Designing a minibinder against a secreted Chaetomiaceae protein

The target is a secreted protein from Chaetomiaceae, possibly a single domain of it: MYLNIPSLVTVLGLAAMASADSMAVSSNCNLYGYCRRSGQFTTANGVYSVDAAEGCRSTSVPGMIEFCVDWGRNRAHFKFQGWTGKSCLAVSSHKVLNCGPTAYCAYTEFTPVKCSW

The starting binder is: GEPLTKEAKMTLLFEFIMKVKRRFLSKGQEERYKRFVDALHEYVEKLPEDITEEEFLKALEEFAKEFEKQ

Predicted starting complex, target first:
């Protein structure tokens, strides 16, 4: 984290370490763009399946009290119980895959960013 | 410009459909949206195989614009 001011890690390093969680989403959509969005949410404690559909919902991730995905803005956010503030993700990779003539498939990666919303 | 590959066309069309879907559904127009998408797929199949990205995106936007006037 500290690349150009050596050894003063305690202030900046703590903020960087808090932003490690990420998500990968497999989407299967019909020709009208109605999609099943299956997410894998990665924490320091494990990888959890989540429903990454548009909007907000509960998840099986332990301690998570808010999880929201905004596909129109290519971003997501979440909160854990006991955590100050929210954590934010943005799309960093998106690949459309050939899965036949009657469907669209995609693989999308969401990685940590500073929250600006 | 260069002709689009089949994969590039699929990517651009899918992203366009997702954008337009938001517009129609925010107005409660699901039946109209489905008719639009059916017409759009038929229209796209008749476009030149050597179409460029600029021409393709322009064709999609103009088709949607004309459809939405009605």
């Amino acid at each position: 984290m500290y690349l150009n001011i050596p050894s003063l890690v305690t202030v900046l390093g703590l903020a960087a370490m808090a932003s490690a969680d990420s998500m990968a989403v497999s989407s299967n959509c019909n020709l009208y763009g109605y999609c099943r969005r299956s997410g894998q949410f990665t924490t320091a404690n494990g990888v959890y399946s989540v429903d990454a559909a548009e909007g907000c919902r509960s998840t099986s991730v332990p301690g998570m009290i808010e999880f929201c995905v905004d596909w129109g803005r290519n971003r997501a956010h979440f909160k854990f119980q006991g955590w100050t503030g929210k954590s934010c993700l943005a799309v960093s990779s998106h690949k459309v895959l050939n899965c036949g003539p009657t469907a669209y498939c995609a693989y999308t990666e969401f990685t940590p960013v500073k929250c600006s919303w | 410009g260069e002709p689009l590959t089949k994969e590039a066309k699929m990517t651009l069309l899918f992203e366009f459909i997702m954008k337009v879907k938001r517009r129609f559904l925010s107005k409660g127009q699901e039946e109209r949206y489905k008719r639009f998408v059916d017409a759009l797929h038929e229209y796209v199949e008749k476009l030149p195989e050597d179409i460029t990205e600029e021409e393709f995106l322009k064709a999609l936007e103009e088709f949607a614009k004309e459809f939405e006037k009605q």

Every structure here is a computer model, and every binding outcome is a prediction drawn from those models rather than a measurement.

The variant carrying binder mutations I17->Y and R22->W is predicted to bind far more weakly than the starting design. In the first helix, I17 only grazes the target, whereas Y17 rests against target L31, Y32 and G33 and hydrogen bonds to the L31 backbone. W22 gives up a faint touch on target G72. Binder K21 and H41 each lose a packing contact, so the added bulk may unsettle the surrounding fit.

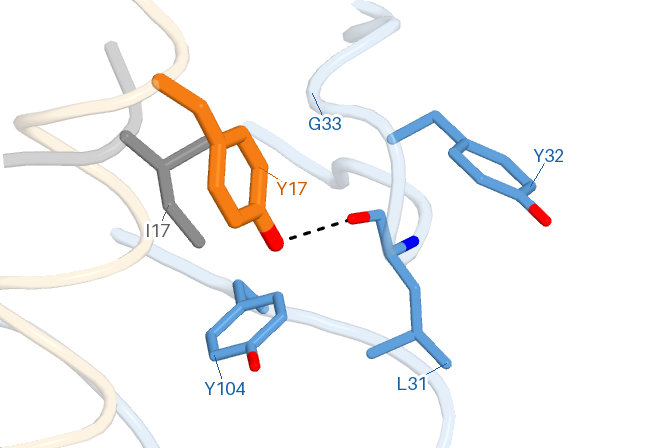
I17->Y beside target L31, Y32, G33 and Y104, with the old side chain gray, the new one orange and the target blue. Here and below, any dashes link polar atoms that lie close in one sampled model; the text follows the consensus of the predictions, so the two can differ.

When Y33->I and D38->W are modeled, the complex is greatly destabilized. Both original residues, in the second helix, lie against target Y32, with binder Y33 hydrogen bonding to its backbone and D38 to its side chain. Neither replacement can make the same bond, a plausible cause, although the variant cannot be placed reliably enough to read its contacts.

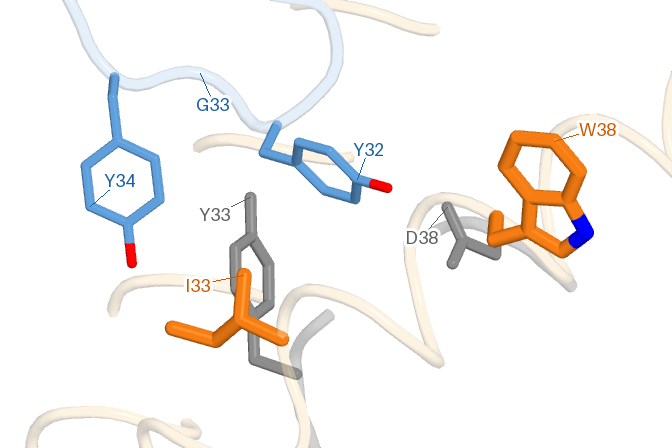
D38->W and Y33->I, laid onto the earlier design's pose, with target Y32, G33 and Y34.

Under M18->F and L25->Y, predicted affinity holds steady. F18 keeps methionine's contacts with target G33 and C35 and adds C29 and Y104, while Y25 trades packing against target Y34 for a hydrogen bond. Elsewhere, binder M10 leaves target Y104 and binder E15 loses its bond to target H94. Gains and losses may cancel, and the starting design stays.

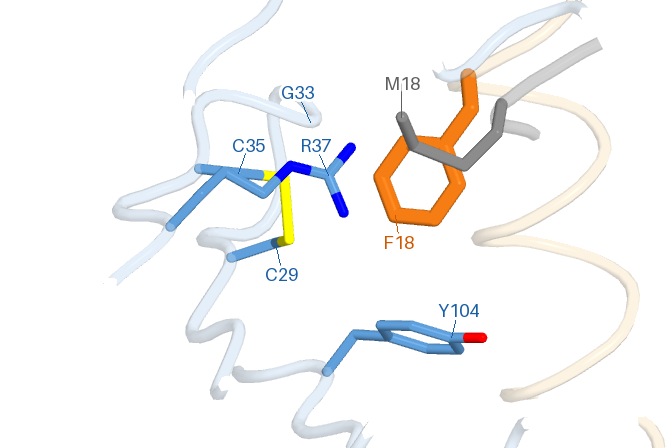
M18->F with target C29, G33, C35, R37 and Y104.

With E7->F and M10->K, computed affinity is higher than for the starting design. E7 has no lasting contact, but F7 lies across target V96, L97 and N98. K10 keeps methionine's contact with target Y104 and adds hydrogen bonds to the backbone of target G100 and A103. Lysine suits such a loop because its long chain can carry an amine to exposed carbonyls. Either mutation could drive the gain, and both enter the best design so far.

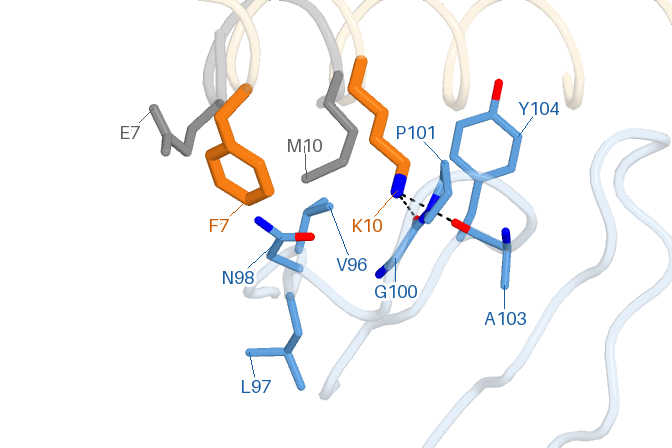
M10->K and E7->F with target V96, L97, N98, G100, P101, A103 and Y104.

The variant with F7->Y and K21->W behaves in the model much like the best design so far. Of the three target residues that F7 touches, Y7 retains only N98. W21 loses lysine's backbone bond to target G33 and its packing against G33 and Y34. New contacts from binder K10 and F14 may compensate, though both also lose one. Neither mutation is kept.

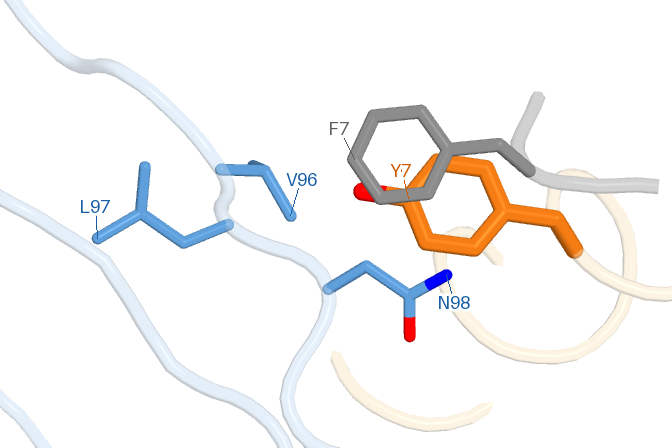
F7->Y with target V96, L97 and N98.

Modeling M18->V with H41->F destabilizes the complex severely. Binder M18 reaches target G33 and C35, while the shorter valine merely brushes G33. In the second helix, F41 keeps histidine's contact with target L31 but cannot hydrogen bond to target Y104. Lost reach at 18 or extra bulk at 41 could be responsible.

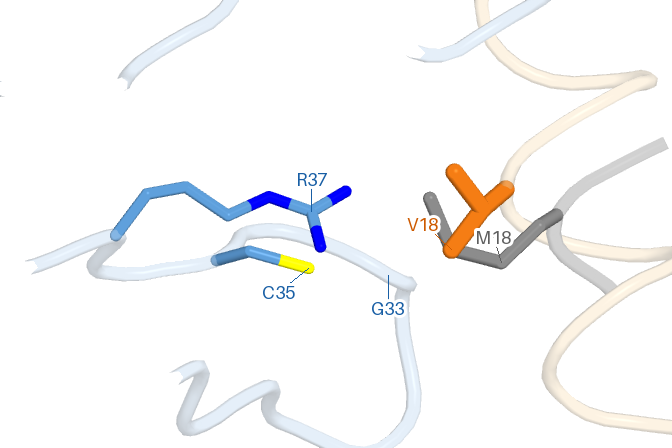
M18->V with target G33, C35 and R37.

Under F7->L and T11->M, predicted affinity goes down. L7 touches only target V96, losing L97 and N98, and M11 sits against V96 just as threonine does. Leucine is still hydrophobic, but it may cover this patch less well than a broad ring.

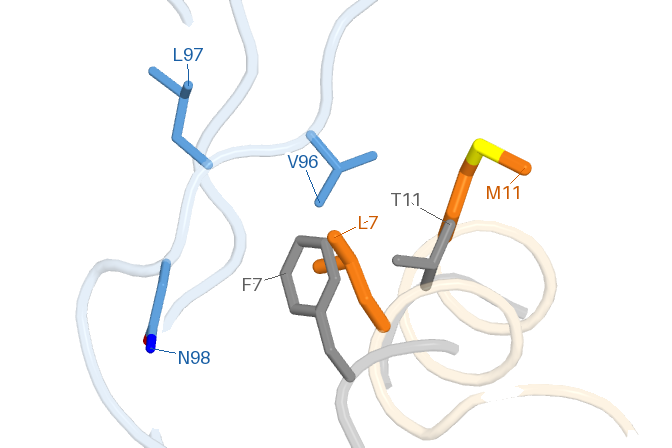
F7->L and T11->M with target V96, L97 and N98.

For K10->M with D38->N, computed affinity is similar to that of the best design so far. M10 gives up lysine's backbone bonds and its contact with target Y104, resting on target P101 instead, while binder E15 gains a bond to Y104. N38 preserves both the hydrogen bond and the packing with target Y32, which suggests that a negative charge is dispensable here. Neither mutation is kept.

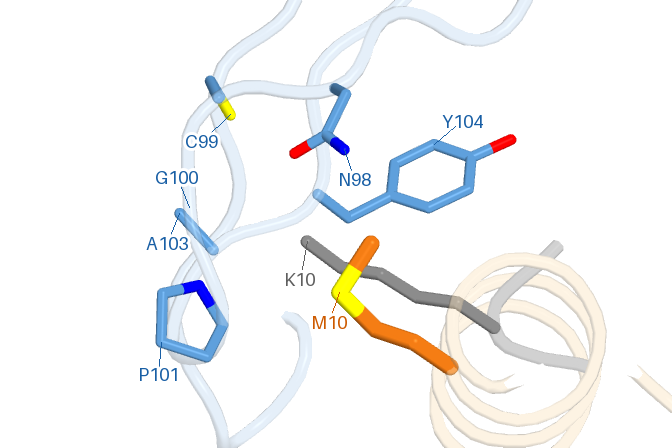
K10->M with target N98, C99, G100, P101, A103 and Y104.

The variant with K34->M and H41->V is predicted to be an improved binder. Binder M34 lies against target Y32 as lysine does, but without a charge. V41 keeps the contact with target L31 and drops the bond to target Y104, while binder F14 shifts from target C29 toward N30 and L31. Nonpolar side chains plausibly suit this leucine and tyrosine surface, and the earlier F41 variant probably suffered from something other than that missing bond. Both mutations are carried forward.

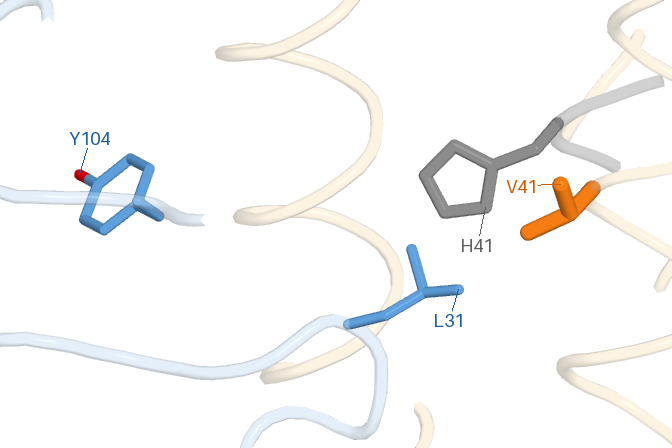
H41->V with target L31 and Y104.

When T11->V and M18->Q are modeled, the complex becomes far less stable. T11 sits against target V96, whereas V11 only skims V96 and Y104, and binder F7 also slips off V96. M18, now resting on target G33 and Y104, gives way to a glutamine with only glancing contacts. Both positions loosen, so the cost cannot be assigned to either.

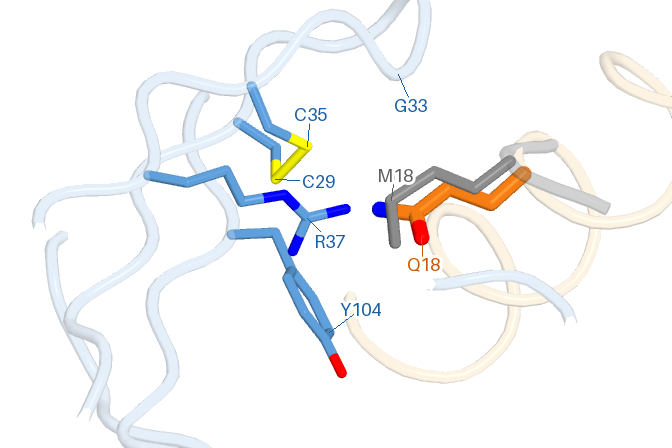
M18->Q with target C29, G33, C35, R37 and Y104.

Under M18->Q and R23->E, expected affinity falls. Q18 again exchanges methionine's packing for light touches, while binder position 23 makes no lasting target contact with either side chain. The looser fit at 18 may be the cause, but the charge reversal could also act indirectly.

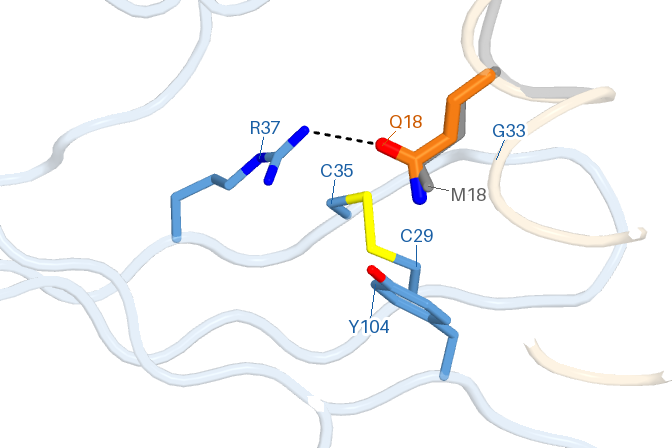
M18->Q with target C29, G33, C35, R37 and Y104.

With M18->Q and Y33->H, computed affinity is higher than for the best design so far. Q18 is once more only lightly engaged. Binder H33 retains tyrosine's hydrogen bond to the backbone of target Y32 but no longer packs against that residue, and binder I17 gains contact with target L31. These contacts do not readily explain the gain. The other Q18 variants fared worse, which hints that the smaller ring at 33 helps, though it is never tested alone. Both mutations are carried forward.

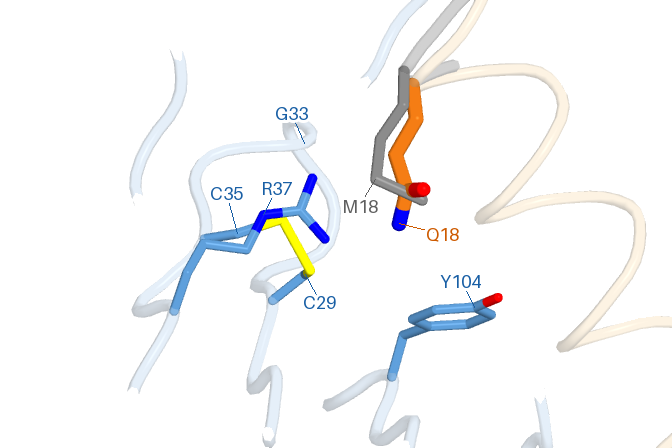
M18->Q with target C29, G33, C35, R37 and Y104.

The variant with F14->Y and I17->S behaves as a severely compromised binder in the model. F14 nestles among target N30, L31, T102, A103 and Y104, whereas Y14 gains C29 but loses T102 and A103. S17 replaces isoleucine's packing against target L31 and Y32 with a bond to the L31 backbone. Binder K21 also loses its packing against target G33 and Y34. Hydroxyl groups may be poor substitutes for nonpolar contact in this central patch.

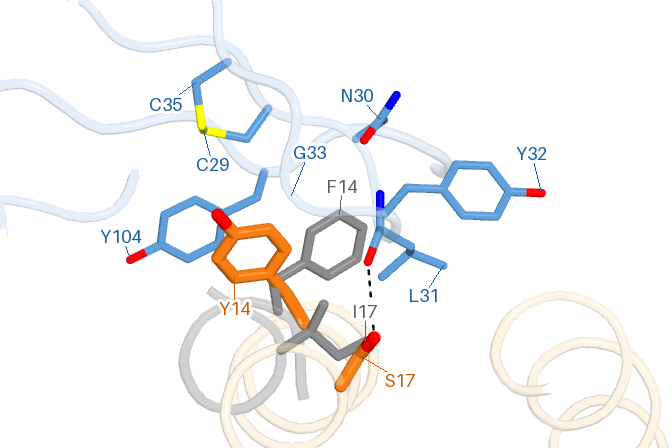
F14->Y and I17->S with target C29, N30, L31, Y32, G33, C35 and Y104.

Modeling K21->F with L25->I leaves the complex about as stable as before. F21 covers target G33 and Y34 as lysine does, without the backbone bond, and position 25 only grazes Y34 in either form. As with W21, the bond appears expendable, perhaps offset here by added contacts from binder Q18 and M34. Neither mutation is kept.

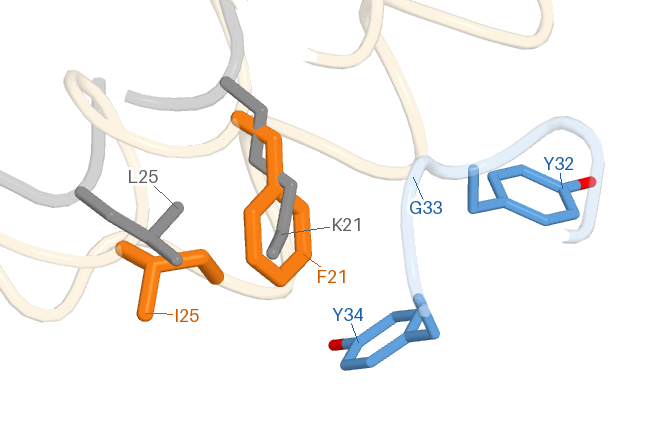
K21->F and L25->I with target Y32, G33 and Y34.

Under F7->M and T11->V, predicted affinity drops sharply. F7 lies against target L97 and N98, while M7 only brushes V96. V11 keeps threonine's contact with V96, but binder K10 and F14 lose contact with target P101 and T102, respectively. Losing the ring may loosen this end of the helix, although both variants containing V11 fare very poorly, so valine is also suspect.

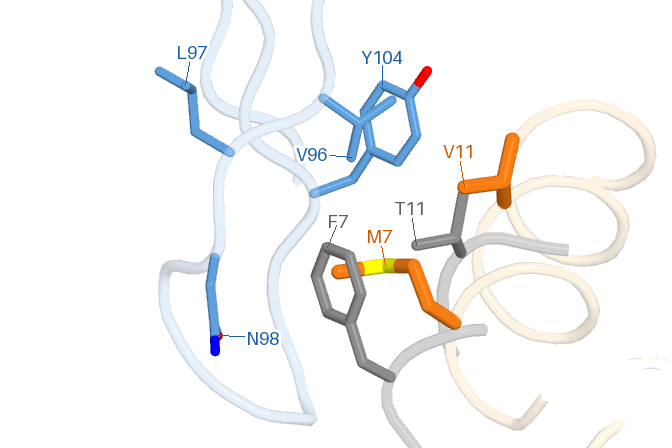
F7->M and T11->V with target V96, L97, N98 and Y104.

For D38->Y with V41->I, computed affinity is far lower than for the best design so far. Binder Y38 loses both the hydrogen bond and the packing with target Y32, while I41 touches target L31 as valine does. Together with the W38 and N38 variants, this suggests that position 38 needs a small polar side chain.

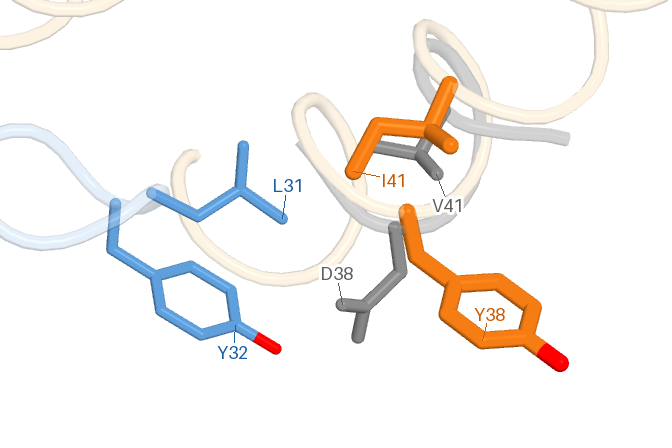
D38->Y and V41->I with target L31 and Y32.

The best design overall carries E7->F, M10->K, M18->Q, Y33->H, K34->M and H41->V. It has a confidently modeled interface and is predicted to bind far better than the starting design: GEPLTKFAKKTLLFEFIQKVKRRFLSKGQEERHMRFVDALVEYVEKLPEDITEEEFLKALEEFAKEFEKQ

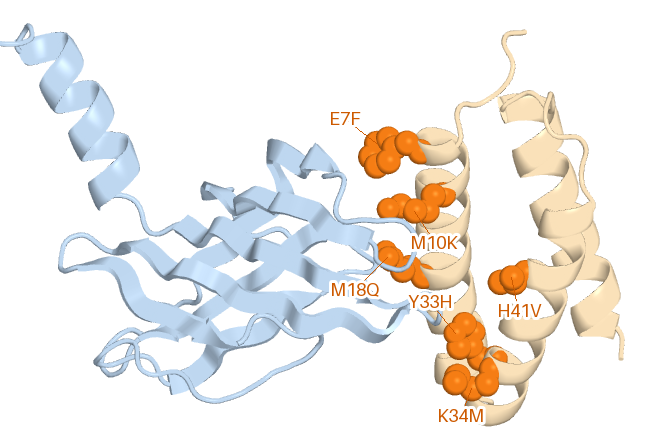
The whole final complex, with the target pale blue, the binder pale orange and the side chains that differ from the start as orange spheres.

The predictions favor a binder that grips two neighboring target regions, the turn from L31 to Y34 and the stretch from V96 to Y104. On the first helix, they favor an aromatic ring at 7 against target L97 and N98, threonine at 11 against V96, phenylalanine at 14 between the two regions, and isoleucine at 17 against L31 and Y32. Lysine at 10 bonds to the target's loop backbone, though methionine appears tolerable. Position 21 accepts several side chains, and results at 18 depend on the accompanying mutation.

On the second helix, the predictions favor surrounding target Y32 and L31 with hydrogen bonding side chains at 33 and 38 (histidine, and aspartate or asparagine) and nonpolar ones at 34, 37 and 41 (methionine and two valines). Binder E30 adds a bond to target Y34. Because every variant pairs two mutations, each preference is an inference, but the ones to avoid are large aromatics at 38, nonaromatic replacements at 7, valine at 11, and polar replacements at 14 and 17.